Interviewer: The starting design is a 66-residue minibinder against Protein C10 from an unclassified Amoebophrya, possibly a single domain of it.

Target: MPPQLTPEQAKTALDEIWNRFQQPGNKKKLTDLVDECNNAENPMMAKMQKFPAAVTEIVGDLMAALGFQETELMMGVFQIQMHAAKDPDMQHKVGFLMQAFTGNMPSEKSCDAGCCEAEVCD

Starting binder: SPLMFYLLMEALPPIWDVIKKEGSPEKIIKALRKYEDEVLEKLDSEKDKERVKELFRQMIEYVKQQ

How does it sit?

Designer: Its first helix lies along a largely hydrophobic target surface, running from Met48 past Met74 to Val94. Its second and third helices close in around the target's Phe78 and Met82. Every structure and outcome here comes from computation, with nothing measured in a lab.

Interviewer: With that design as the current lead, what do Leu3 to Lys and Asp17 to Pro do?

Designer: Predicted binding is about unchanged. Both sit in the first helix. Lysine rests against target Met48 as leucine does, plausibly using its hydrocarbon stem, and position 17 has no steady contact either way.

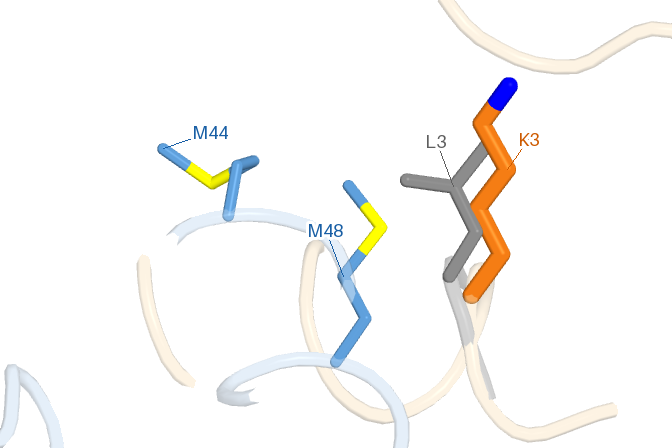
Leu3 to Lys near target Met44 and Met48, with the old side chain gray, the new one orange and target residues blue. Each close-up shows one of several predicted models, with close polar atoms joined by dashes; the text follows the consensus of the predictions, so the two can differ.

Interviewer: What about Leu7 to Asp with Leu32 to Val?

Designer: The calculation has no real preference. Position 7 only grazes the target, which may be why a charge is tolerated. In the second helix, the smaller valine still reaches target Phe78.

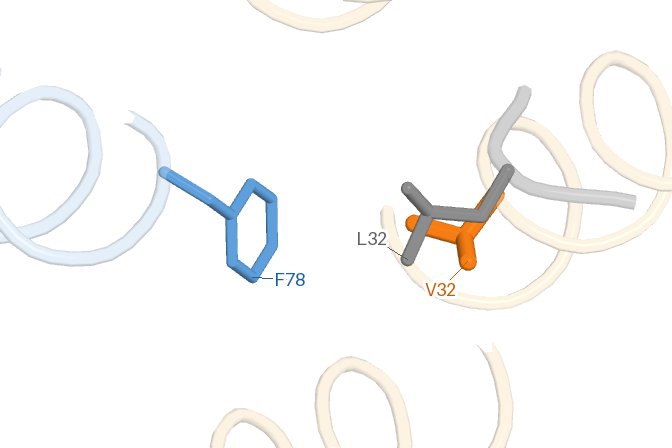
Leu32 to Val beside target Phe78.

Interviewer: And Gln58 to Thr, in the third helix?

Designer: It is predicted to make little difference. Threonine keeps the contact with target Pro2 and adds Met75, without evident benefit.

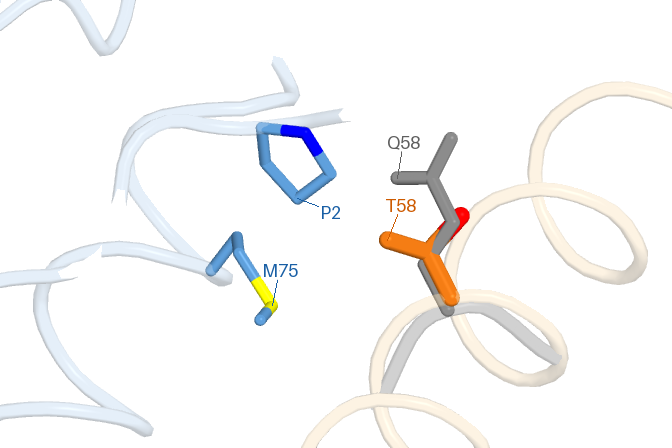
Gln58 to Thr with target Pro2 and Met75.

Interviewer: How do Ile28 to Leu and Arg51 to Lys fare?

Designer: They come out level with the current lead. Leucine keeps target Met82 but loses Phe78, and lysine gives up arginine's salt bridge to target Glu70. That bridge therefore seems dispensable.

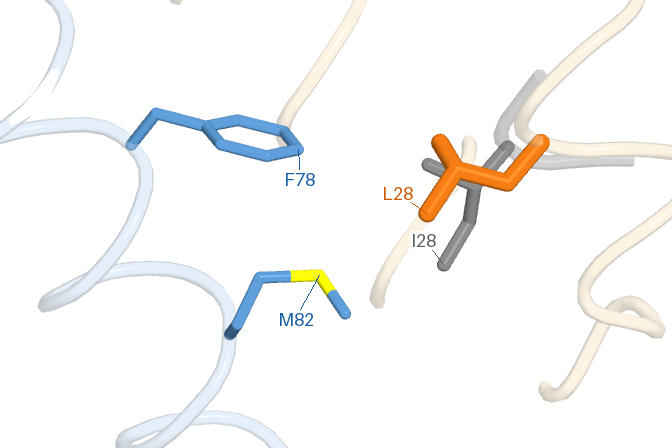
Ile28 to Leu near target Phe78 and Met82.

Interviewer: Suppose we combine Leu3 to Phe, Leu8 to Ile, Trp16 to Phe and Val63 to Asp.

Designer: Again the prediction hardly moves. Binder Phe3 spreads onto target Met45 and Gln49, while Ile8 stays on Met74. Phe16 covers tryptophan's patch from target Gln81 to Val94 but misses Met98, and Asp63 keeps Met82 while losing Phe78. Gains and losses may cancel, and none of these edits is kept.

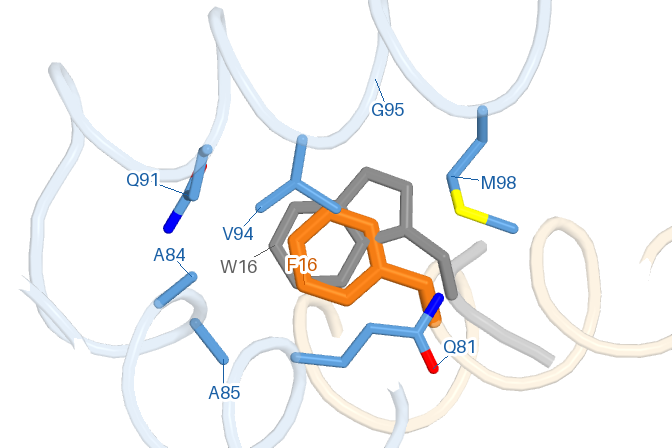
Trp16 to Phe among target Gln81, Ala84, Ala85, Gln91, Val94 and Met98.

Interviewer: What happens with Phe5 to Trp, Leu12 to Asp, Met59 to Trp and Gln65 to Val?

Designer: The calculation strongly disfavors this mutant. Binder Leu12 normally lies against target Met74, Val77 and Phe101, whereas aspartate makes no steady contact. Trp5 trades target Pro52, Thr71 and Met74 for Phe51, Trp59 loses Met74, and Val65 drops the hydrogen bond to Gln4. A charge in leucine's greasy site is a likely culprit, though the edits cannot be separated.

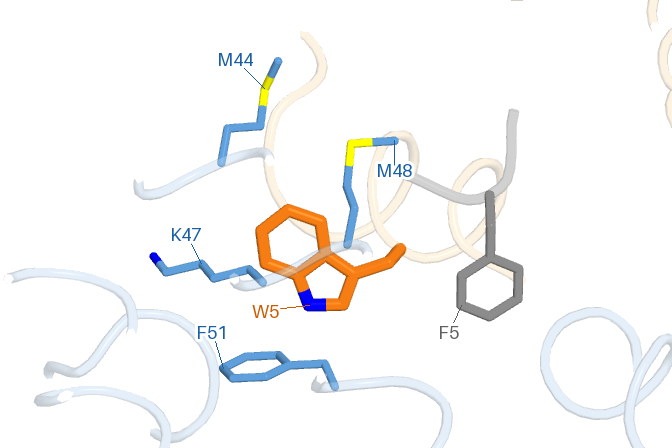
Phe5 to Trp near target Met44, Lys47, Met48 and Phe51, with the old binder laid onto the new pose.

Interviewer: And Leu12 to Ile together with Ile19 to Glu?

Designer: That pair is predicted to impair binding severely. The pose shifts, leaving Ile12 against only target Gln81, while position 19 abandons Phe78, Gln81 and Met82 for Ala85. Isoleucine's branching near the backbone may fit poorly, glutamate may resist burial, or both.

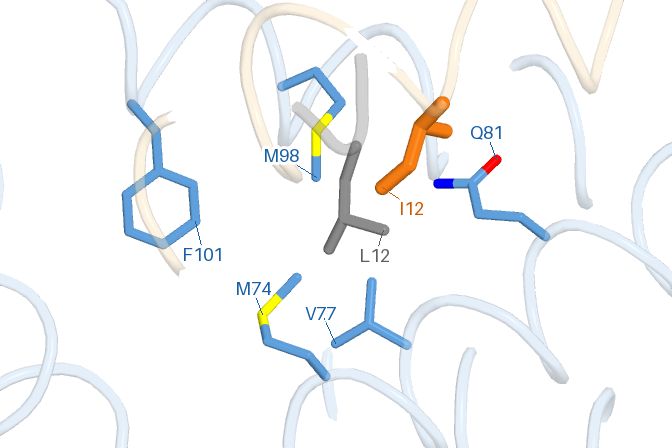
Leu12 to Ile with target Met74, Val77, Gln81, Met98 and Phe101.

Interviewer: Take Leu3 to Thr, Leu32 to Glu, Met59 to Ser and Tyr62 to Leu.

Designer: This mutant is disfavored. Thr3 only brushes target Met48, and Glu32 puts a charge against Phe78. In the third helix, Ser59 loses target Met74, and Leu62 loses Phe78, Met82 and tyrosine's hydrogen bond to His83. Thinner hydrophobic cover around Phe78 could explain the result.

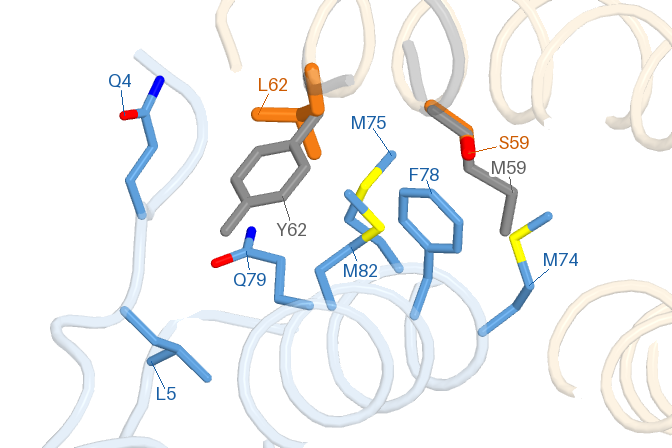
Tyr62 to Leu and Met59 to Ser near target Gln4, Met74, Met75, Phe78, Gln79 and Met82.

Interviewer: What does Met9 to Ala do alone?

Designer: Predicted binding stays about the same. From the first helix, methionine reaches target Phe51, Pro52, Val55, Met74 and Phe101, and alanine retains only Phe101. Binder Phe5 picks up Val55, perhaps compensating. A side chain can touch a lot without being essential.

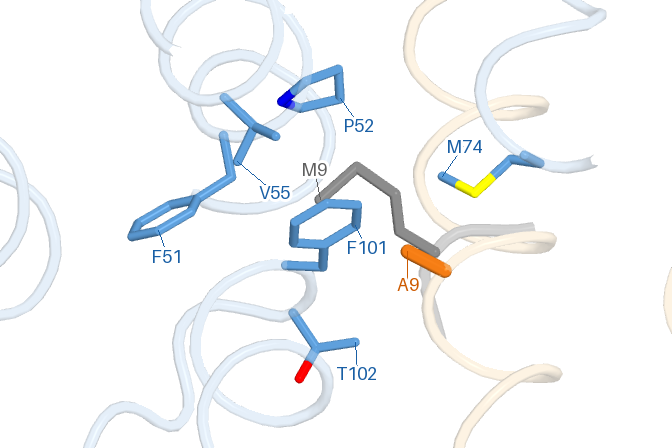
Met9 to Ala with target Phe51, Pro52, Val55, Met74 and Phe101.

Interviewer: How about Tyr6 to Phe, Pro13 to Lys, Arg51 to Gln and Met59 to Ile?

Designer: Together they are predicted to improve binding, and this mutant becomes the current lead. Phe6 keeps target Lys47 and Met48 and adds Met44 and Thr102. Lys13 keeps Met98 and gains a hydrogen bond to Thr102, and removing proline may also steady the helix. Ile59 preserves methionine's contacts, while Gln51 loses the salt bridge. No single edit can take the credit.

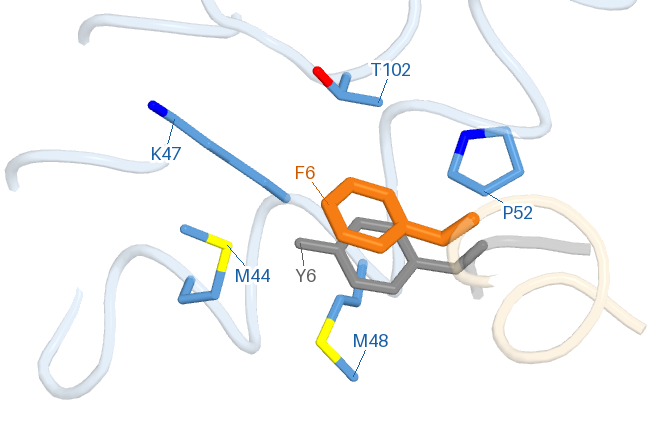
Tyr6 to Phe among target Met44, Lys47, Met48, Pro52 and Thr102.

Interviewer: From there, what does Leu8 to Glu do?

Designer: The calculation favors it, so it joins the current lead. Both side chains lie against target Met74, and the contacts don't explain the gain. Possibly this first-helix position is partly exposed, letting glutamate touch with its stem while its charge stays in water.

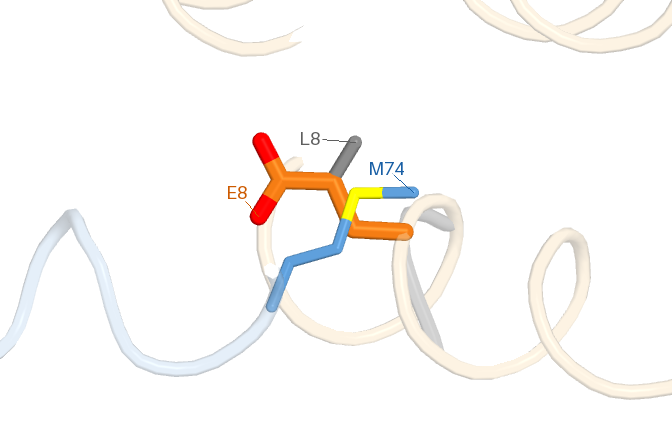
Leu8 to Glu beside target Met74.

Interviewer: What of Phe5 to Gln, Glu8 to Phe, Gln65 to Asn and Gln66 to Ser?

Designer: They are predicted to impair binding. Gln5 hydrogen-bonds to the backbone of target Pro52 but loses the ring's contacts with Val55 and Leu73. Phe8 stays on Met74 but replaces the favored glutamate. At the binder's tail, Asn65 loses its hydrogen bond to target Gln4, and position 66 remains marginal. Several of these losses could contribute.

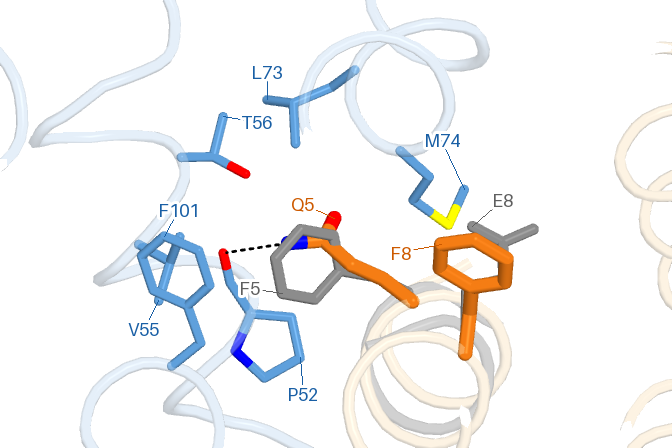
Phe5 to Gln and Glu8 to Phe near target Pro52, Val55, Leu73 and Met74.

Interviewer: And Leu12 to Phe with Phe56 to Tyr?

Designer: The pair is disfavored by the calculation. Phe12 retains target Met74, Val77 and Phe78 and the backbone hydrogen bond to Gln81, but no longer packs against Gln81. In the third helix, Tyr56 loses Met74, as does Ile59. The added bulk at either position may disturb a close fit.

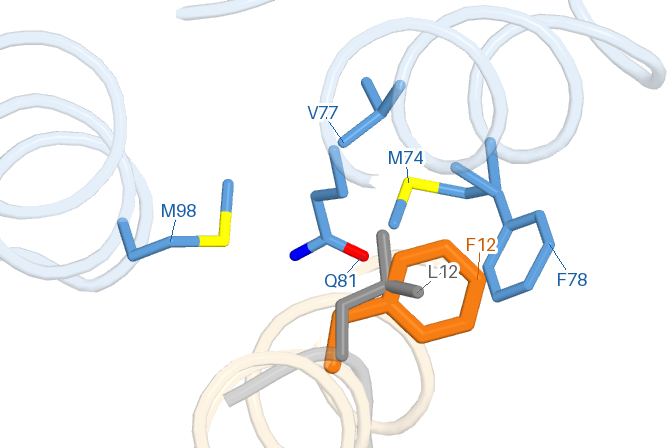
Leu12 to Phe with target Met74, Val77, Phe78 and Gln81.

Interviewer: What about Tyr62 to Ser by itself?

Designer: Predicted binding falls sharply. Tyrosine lies across target Gln4, Met75, Phe78 and Gln79, a surface serine can scarcely reach, and binder Gln65 also loses its hydrogen bond to Gln4. Since this is a lone edit, the loss traces to position 62, probably to the missing ring.

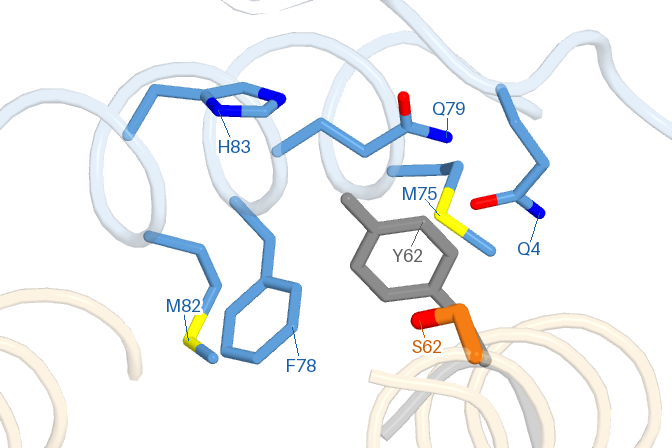
Tyr62 to Ser near target Gln4, Met75, Phe78 and Gln79.

Interviewer: Consider Glu10 to Tyr, Lys13 to Glu, Ile59 to Val and Tyr62 to Arg.

Designer: This mutant is heavily disfavored. No reliable pose emerges, so its contacts are unknown. It replaces both first-helix residues that hydrogen-bond to target Thr102, along with both third-helix residues covering Met75 and Phe78. Weakening those separate anchors at once may be too much.

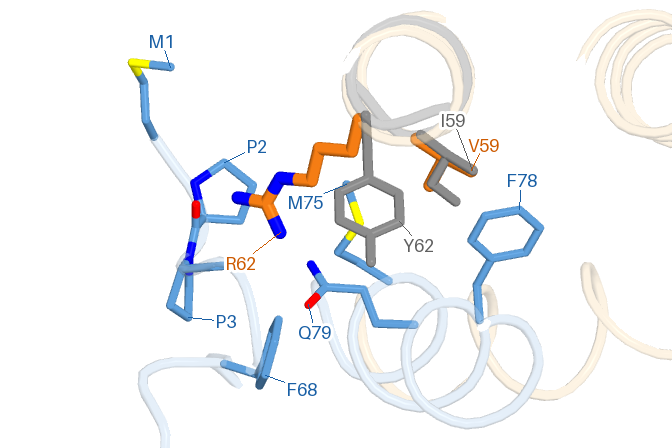
Tyr62 to Arg and Ile59 to Val near target Met75, Phe78 and Gln79, with the mutant laid onto the earlier design's pose.

Interviewer: What happens when Leu3 to Lys is paired with Met9 to Ala?

Designer: The combination is predicted to improve binding and becomes the current lead. Lys3 settles against target Met48, which leucine only grazes in this background. Ala9 keeps Met74 and loses Phe101, while binder Phe5 gains Met74 and Tyr62 gains Met82. The smaller residue may let the helices seat differently. Neither edit brings a predicted gain in the earlier mutants, so the benefit seems to depend on their pairing or on the intervening changes.

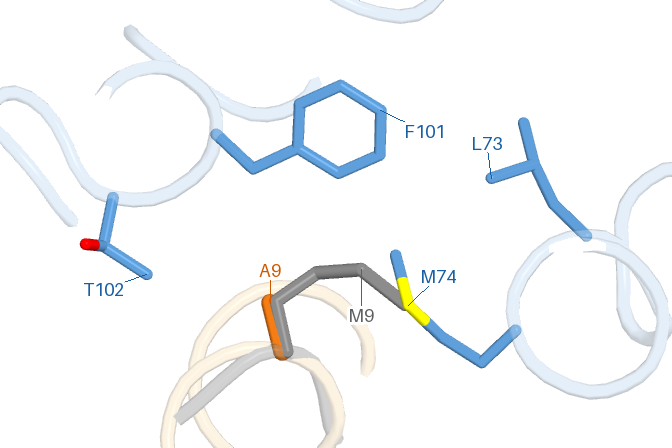
Met9 to Ala with target Leu73, Met74, Phe101 and Thr102.

Interviewer: Which design is best overall?

Designer: That one, which the calculation favors far above the start, with a confidently predicted interface. It carries Leu3 to Lys, Tyr6 to Phe, Leu8 to Glu, Met9 to Ala, Pro13 to Lys, Arg51 to Gln and Met59 to Ile.

Final binder: SPKMFFLEAEALKPIWDVIKKEGSPEKIIKALRKYEDEVLEKLDSEKDKEQVKELFRQIIEYVKQQ

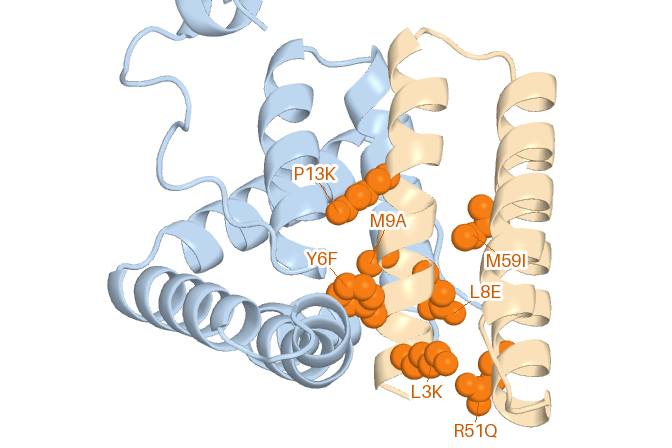
The final complex, with the target pale blue, the binder pale orange and side chains that differ from the start as orange spheres.

Interviewer: So what does this target want from a binder?

Designer: The predictions favor hydrophobic cover over its Met74, Val77, Phe78 and Met82, supplied by binder Leu12, Ile19, Ile59 and Tyr62. Tyrosine at 62 has the clearest support, and every mutant replacing Leu12 is disfavored, though always alongside other edits. Aromatic rings at binder positions 5, 6 and 16 cover the flanking patches around target Pro52, Met48 and Val94.

Around that core, the favored design has glutamate at 8, lysine at 3, a small residue at 9, and Lys13 hydrogen-bonding to target Thr102. The salt bridge from binder position 51 appears optional. The predictions argue against shrinking Tyr62 and, less directly, against placing acids at 12 or 19, reshaping Leu12 or giving up the ring at position 5.